Mutating a nanobody against an LpdD-like protein

The starting design is a 114-residue nanobody (VHH) modelled against a mostly helical face of the LpdD-like chaperone-like domain-containing protein from Schekmanbacteria bacterium. All structures and binding effects described here are computed, and nothing has been measured.

Target sequence: MKISSGKGRTKVTIEARILGNDLLISLYGGTKPHIGAVALSVTRRSLKNRKKKSASTSILTLTGHKDDLIAKSVAEKVSTELGRNVVVAAGVHIEKAKDEEILKIIEESEKCADKIIRRFTSMK

Starting nanobody: QVQLVETGGGLVQPGGSLRLSCTASGFTKHIIFMTWYRQAPGKQRELVAVIRVDDNSTNYTDSVRGRFTISRDNTKNMVYLQMNSLKPEDTAVYYCNVNSSSSWGQGTQVTVSS

Folding the sequences together gives this model.
């Protein structure tokens, strides 16, 4: 499953593969897509409210702060919402990125995660 | 899931200031960044500011840079937006978020009018 959001330098692409009950996700974009961080989110019930879902995330960082942010946030969001374990390999690189472009990458990554969640929620 | 409550909106004259607050509660142990968005009538919600928890670094959209300041309270899961030199085009419902979660609060209305 492959979904994109945005245009040009800030376009983000997400790909998801089902591994049993778990998800393997790649998230990439920018002018030089790569792998900069890998996040593993493990689903769990909230300790304060057992009816509420949550996820615990571990992360391995290869290149920089931006990829770890995106990898962790997307993995945690998808795992929490779908109640599945999720791995996200993320790599979005924009040479000499402006603040506006950094904000746009975050927004487009959020949209990609939302689209994945909707697709898997509707699959029954 | 995280629960988000925004406060501090209101009616203000152009050039005025407001300080927005957001409380994040629920399962929020690993917050890595916090954000403010706004949505003007008939428009899509847009991200206006982000702050990273690990080093407090910030990024802003061009239309608010120099006028708005995002900040956080280390002792609580709270994020603030100090809005100075407000303009009519800043009129919107403002929303916070943490880690780009799927949860949204009610938002807080900011109206800038003469």
């Amino acid at each position: 499953m492959k979904i994109s959001s945005g245009k040009g330098r800030t376009k983000v692409t997400i790909e998801a593969r089902i591994l049993g009950n778990d998800l393997l996700i790649s998230l990439y974009g920018g002018t030089k897509p790569h792998i900069g961080a890998v996040a593993l989110s493990v689903t769990r019930r909230s300790l304060k409210n057992r009816k509420k879902k949550s996820a615990s995330t571990s992360i391995l960082t290869l290149t920089g702060h931006k990829d770890d942010l995106i990898a962790k946030s997307v993995a945690e969001k998808v795992s929490t919402e779908l109640g599945r374990n999720v791995v996200v390999a993320a790599g979005v690189h924009i040479e000499k990125a402006k603040d506006e472009e950094i904000l746009k990458i975050i927004e487009e990554s959020e949209k990609c995660a939302d689209k994945i969640i909707r697709r898997f929620t509707s699959m029954k | 899931q995280v629960q988000l409550v925004e406060t501090g909106g209101g009616l203000v004259q152009p050039g005025g200031s407001l300080r927005l607050s957001c409380t994040a509660s629920g399962f929020t142990k690993h917050i890595i960044f916090m954000t403010w968005y706004r949505q003007a009538p008939g428009k899509q919600r847009e991200l206006v500011a982000v702050i990273r928890v690990d080093d407090n670094s910030t990024n802003y959209t061009d239309s608010v840079r120099g006028r708005f300041t995002i900040s956080r309270d280390n002792t609580k899961n709270m994020v603030y937006l100090q809005m100075n030199s407000l303009k009519p085009e800043d009129t919107a419902v403002y929303y916070c978020n943490v880690n780009s979660s799927s949860s949204w609060g009610q938002g807080t209305q900011v109206t800038v009018s003469s």

Residues are numbered sequentially along each chain, not by an antibody scheme, and belong to the nanobody unless marked as the target's.

The site is a hydrophobic patch with a largely acidic rim. In CDR1, I32 rests against target L69 and K72, and F33 against target L69, S73 and I106. Framework L47 and CDR2 V50 cover target L103 and I106. Also in CDR2, R52 forms a salt bridge with target D68, and N59 hydrogen-bonds to target D99. Framework Y60, T61, D62 and R65 run past target D99 and E100, while framework Y37 and CDR3 S100 hydrogen-bond to target E110. Each step mutates the parent sequence, meaning the best design so far.

Step 1, F27->V + D54->Y, scores far below the starting design. Neither F27 in CDR1 nor D54 in CDR2 has a steady partner on the target, yet the variant cannot be placed reliably. The contacts do not explain the loss.

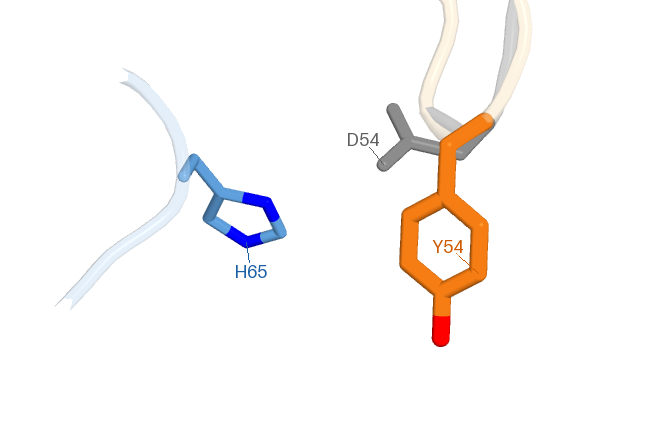
D54->Y near target H65, overlaid on the parent pose, with the old side chain gray, the new one orange and the target blue. Each close-up shows one of several predicted models, with close polar atoms joined by dashes; the description keeps to bonds found in a majority of the models.

Step 2, F27->R + S100->R, is predicted to diminish binding sharply. The serine being replaced hydrogen-bonds to target E110. Arginine would seem to suit that acidic neighbor, but there is no dependable model of the variant complex, and the two mutations cannot be judged separately.

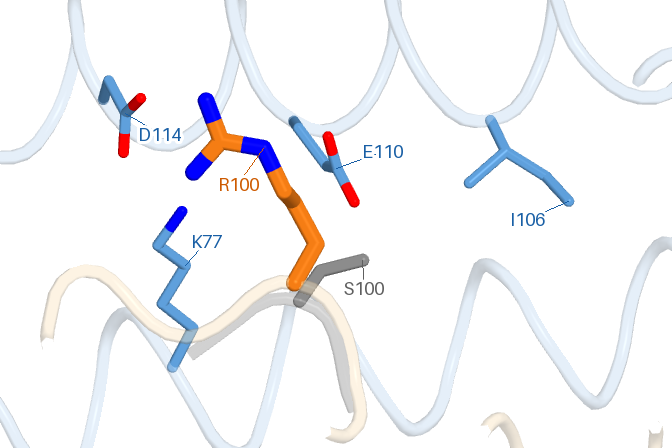
S100->R overlaid on the parent pose, with target K77, I106, E110 and D114.

Step 3, N59->K + S102->P, scores below the parent sequence. N59 lies along target D99, I102 and L103, whereas S102 in CDR3 only grazes target K77 and E81. The new binding mode is uncertain. Lysine may fail to replace the asparagine's hydrogen bond, or proline may distort CDR3.

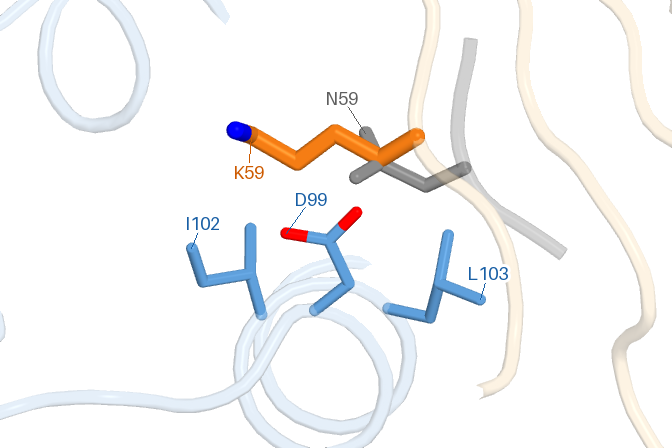
N59->K beside target D99, I102 and L103.

In step 4, I32->T + R52->L is predicted to be very damaging. Threonine offers less hydrophobic surface to target L69 and K72, and leucine cannot keep the salt bridge to target D68. Either could contribute, though the variant's placement is too uncertain to check.

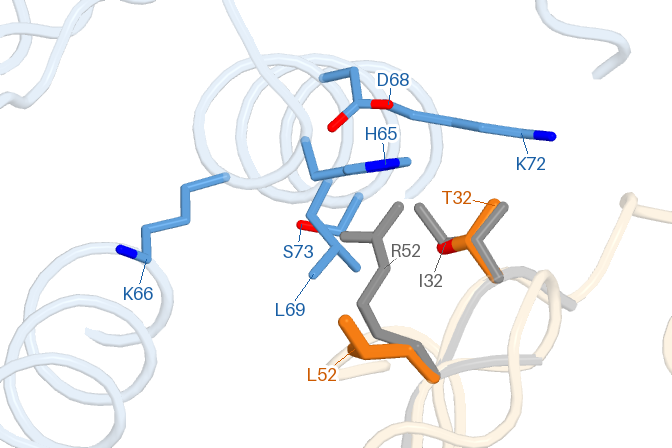
I32->T and R52->L overlaid on the parent pose, with target H65, D68, L69 and K72.

Step 5, D54->E + S100->G, scores far below the parent sequence, which is still the starting design. No convincing complex emerges. Glycine removes the side chain that meets target E110 and may loosen CDR3, but the longer acid at position 54 could also be responsible.

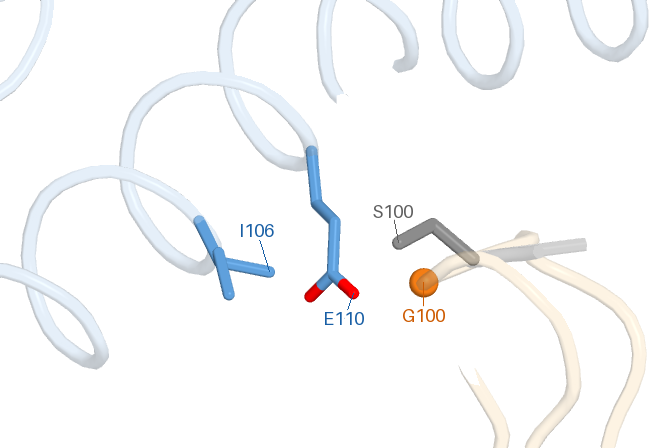
S100->G overlaid on the parent pose, with target I106 and E110.

Step 6, K29->R + I32->Y, is predicted to boost binding. K29 has no steady contact, but R29 lies along target E76, K77 and T80. Y32 trades the isoleucine's contact with target L69 for a stretch covering target K72, S73 and E76, and hydrogen-bonds to that glutamate. The nanobody shifts: T28 reaches target K52 and F33 reaches target E110, while Y37 loses its bond to target E110 and L47 loses contacts with target I106 and E107. Broader CDR1 coverage plausibly outweighs these framework losses. Both mutations enter the parent sequence.

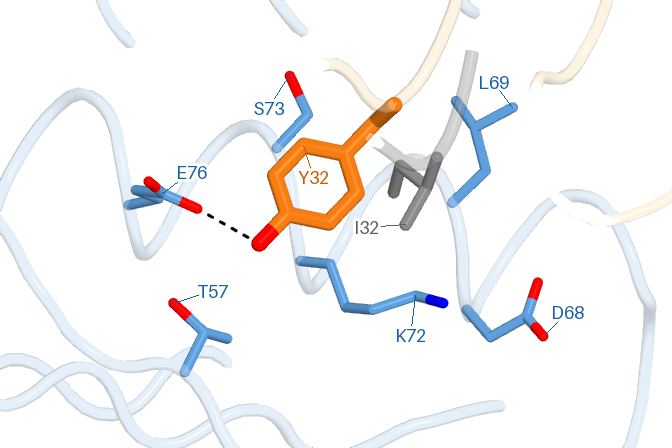
I32->Y among target L69, K72, S73 and E76.

Step 7, Y32->V + N59->R, scores far below this new parent sequence. R59 adds a salt bridge to target D99, but V32 falls back to target L69 and K72, without the hydrogen bond to target E76. T28 also leaves target K52, V50 leaves target I106, and Y60 loses its backbone bond to target D99. Whatever the salt bridge offers, it does not rescue the pair.

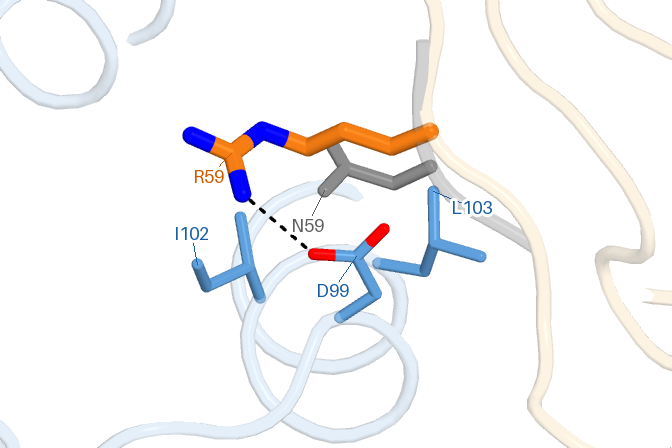
N59->R beside target D99, I102 and L103.

For step 8, F33->V + D55->N, the prediction is greatly diminished binding. The F33 ring spans target L69, I106 and E110, while valine holds no steady contact, probably because it is too short. In CDR2, N55 drops the hydrogen bond that D55 makes to target H65. Farther off, N59 loses target I102, and D62 loses its backbone bond and close fit to target E100.

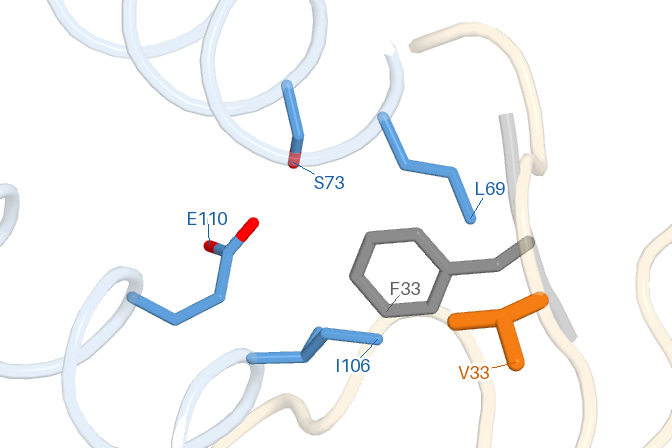
F33->V among target L69, S73, I106 and E110.

Step 9, Y32->V + S100->N, is predicted to be highly damaging. V32 again gives up target S73 and E76, although F33 picks up the former. N100 stays against target E110 but lacks the serine's backbone bond to target K77, and V50 slips off target I106. Two large losses now share V32, which casts suspicion on it without isolating it.

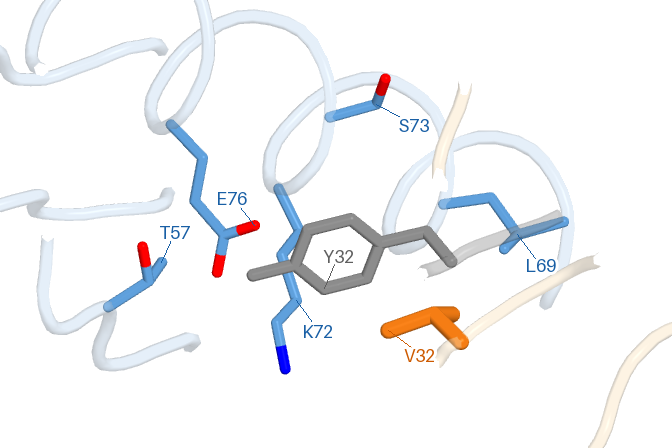
Y32->V among target L69, K72, S73 and E76.

Step 10, H30->L + F33->H, scores far below the parent sequence. H30 makes a backbone hydrogen bond to target E76, which leucine could in principle keep. Histidine at 33 brings a more polar ring to target L69 and I106, a plausible mismatch, but the variant has no trustworthy pose to confirm it.

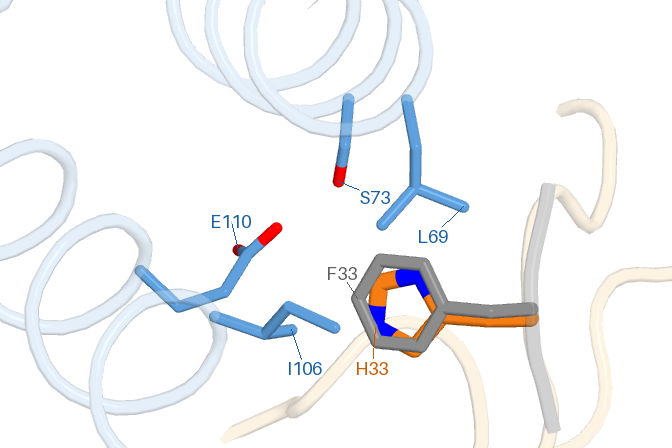
F33->H among target L69, S73, I106 and E110.

Step 11, N59->R + S100->R, is predicted to be advantageous. R59 stays against target I102 and L103 and pairs its charge with target D99. R100 keeps the backbone bond to target K77 and the contact with target E110, and adds salt bridges to target E107 and D114. Y37 gains a hydrogen bond to target E107, although V50 loses target I106. Long cationic side chains appear to suit the acidic rim, and both are carried forward. Each appeared earlier in a losing pair (steps 2 and 7), so a poor pair need not rule out its members in another context.

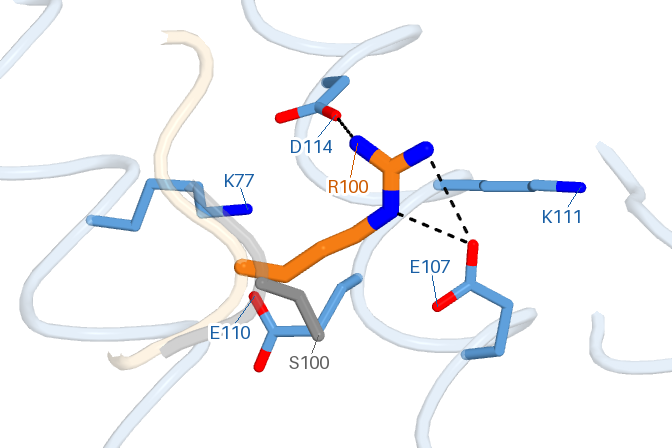
S100->R with target K77, E107, E110, K111 and D114.

Step 12, R59->K + R100->K, is predicted to diminish binding severely. Both positive charges remain, yet the nanobody no longer settles into a reliable position. Charge alone therefore seems insufficient at one or both sites. Arginine's longer reach and flat, hydrogen-bonding guanidinium group may matter for engaging target D99 or E107.

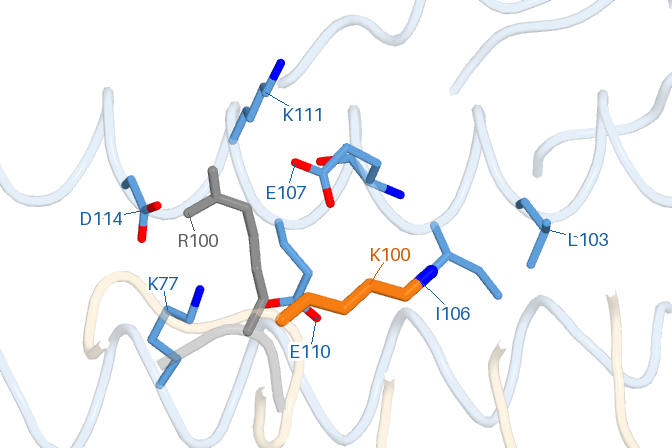
R100->K overlaid on the parent pose, with target K77, E107, E110 and D114.

Step 13, V50->L + R52->N, scores above the parent sequence. The longer L50 touches target I106 as well as L103, restoring a hydrophobic contact. N52 only brushes target L69, giving up the arginine's salt bridge to target D68 and its bond to the backbone of target H65, but also removing a positive charge near target K72. T61 now leans on target E100 without a hydrogen bond. Better filling of the patch, less repulsion, or both may explain the gain. The pair joins the parent sequence.

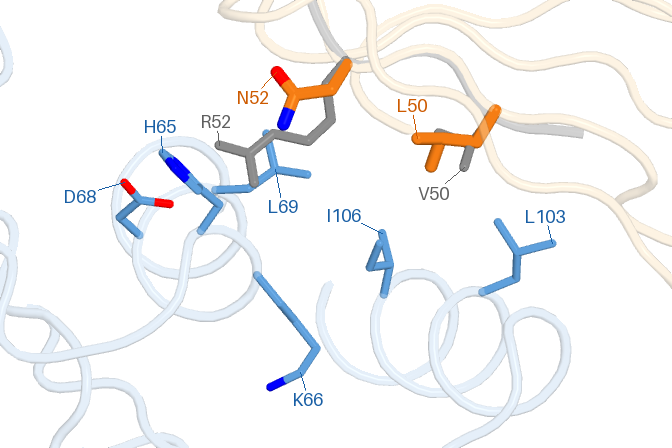
V50->L and R52->N with target H65, D68, L69, L103 and I106.

In step 14, L50->P + R59->K is predicted to be strongly damaging. The mutations replace the leucine covering target L103 and I106 and the arginine paired with target D99, and no credible pose results. Proline may disturb the backbone at the start of CDR2, while lysine at 59 has now appeared in three losing pairs.

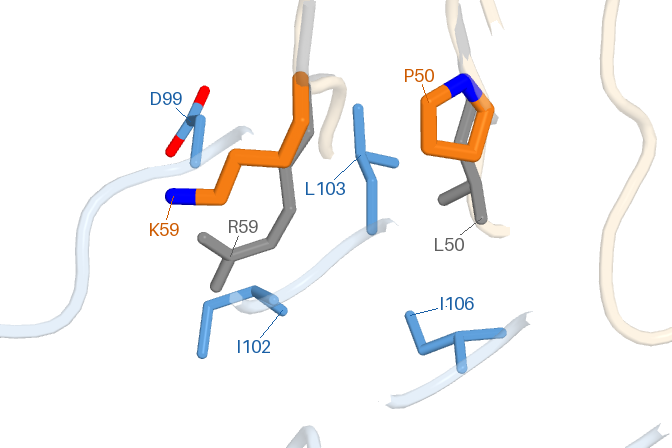
L50->P and R59->K overlaid on the parent pose, with target D99, I102, L103 and I106.

Step 15, R29->G + Y32->T, is predicted to diminish binding. Glycine gives up the contacts with target E76, K77 and T80, and T32 touches only target L69, which N52 also settles against. The loss is consistent with undoing the CDR1 coverage gained in step 6.

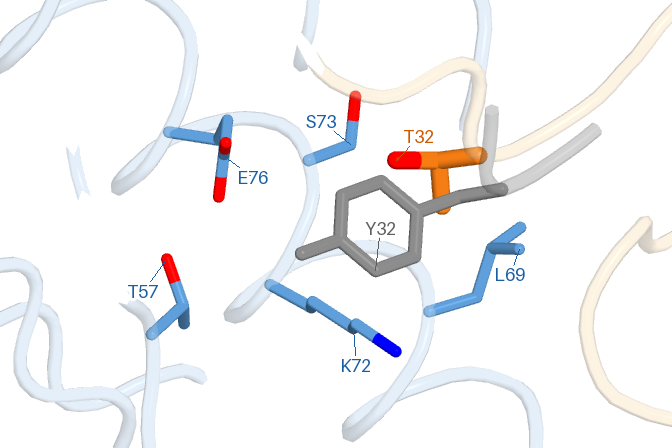
Y32->T among target L69, K72, S73 and E76.

Step 16, T28->L + R29->Y, is predicted to be tolerated, scoring about level with the parent sequence. Y29 covers target E76, K77 and T80 as arginine does, suggesting that size matters more than charge here. L28 exchanges a steady contact with target K52 for glancing ones with target K52, K53, S54 and T80. Neither mutation is kept.

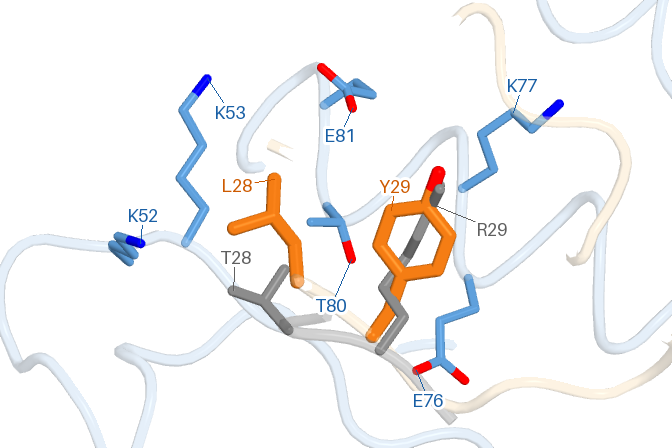
T28->L and R29->Y with target K52, K53, E76, K77 and T80.

Step 17, F33->H + L50->A, scores far below the parent sequence. F33 and L50 both meet target I106, and between them cover target L69 and L103. A polar ring and a methyl group probably cover this patch poorly, though the variant's own contacts cannot be assigned.

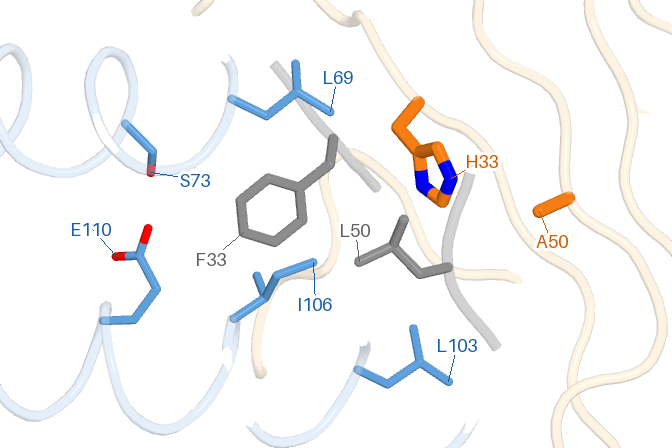
F33->H and L50->A with target L69, L103, I106 and E110.

Step 18, T28->R + Y32->I, leaves predicted binding about unchanged. R28 merely skims target K53. I32 loses target E76 but holds target K72 and S73, and N52 closes in on target L69. The tyrosine's hydrogen bond thus seems dispensable in this background, perhaps because isoleucine retains enough bulk against the helix. The parent sequence stays as it is.

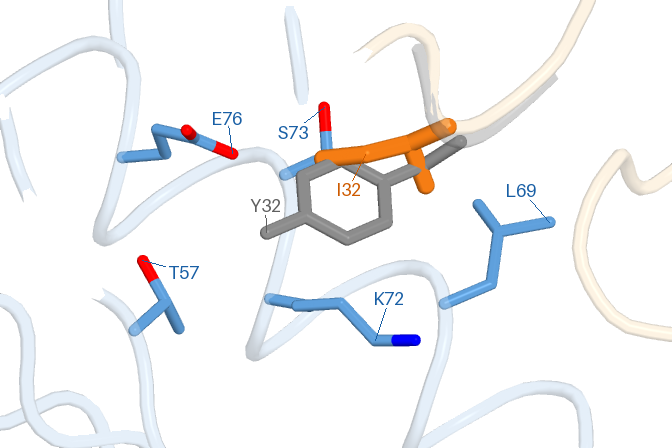
Y32->I among target L69, K72, S73 and E76.

The best design is the one from step 13, carrying K29->R + I32->Y + V50->L + R52->N + N59->R + S100->R. It scores far above the start, and its interface is predicted with confidence.

Final nanobody: QVQLVETGGGLVQPGGSLRLSCTASGFTRHIYFMTWYRQAPGKQRELVALINVDDNSTRYTDSVRGRFTISRDNTKNMVYLQMNSLKPEDTAVYYCNVNRSSSWGQGTQVTVSS

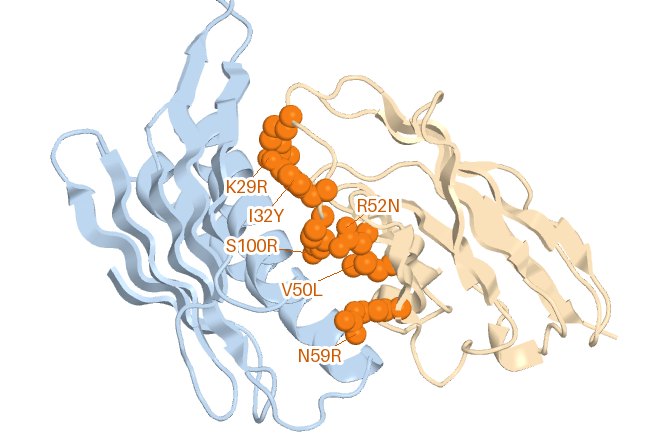
The final complex, with the target pale blue, the nanobody pale orange and the side chains that differ from the start as orange spheres.

The predictions favor a hydrophobic center with arginines at its acidic edge, although the mutations all come in pairs, so each single-position preference is an inference. In the center, F33 and L50 cover target L69, L103 and I106. At the edge, R59 pairs with target D99 and R100 with target E107. The bridge from R100 to target D114 is absent from the final model, where that arginine lies near the like charge of target K111. The framework adds support, with Y37 at target E107, L47 at target L103, and Y60, T61, D62 and R65 around target D99 and E100.

Along the target helix from K72 to T80, the predictions favor substantial CDR1 side chains: arginine or tyrosine at 29, and tyrosine or isoleucine at 32. Position 28 appears permissive, and position 52 can do without its salt bridge when L50 is present. They disfavor designs with valine or histidine at 33, alanine or proline at 50, valine or threonine at 32, or lysine in place of the arginines at 59 and 100.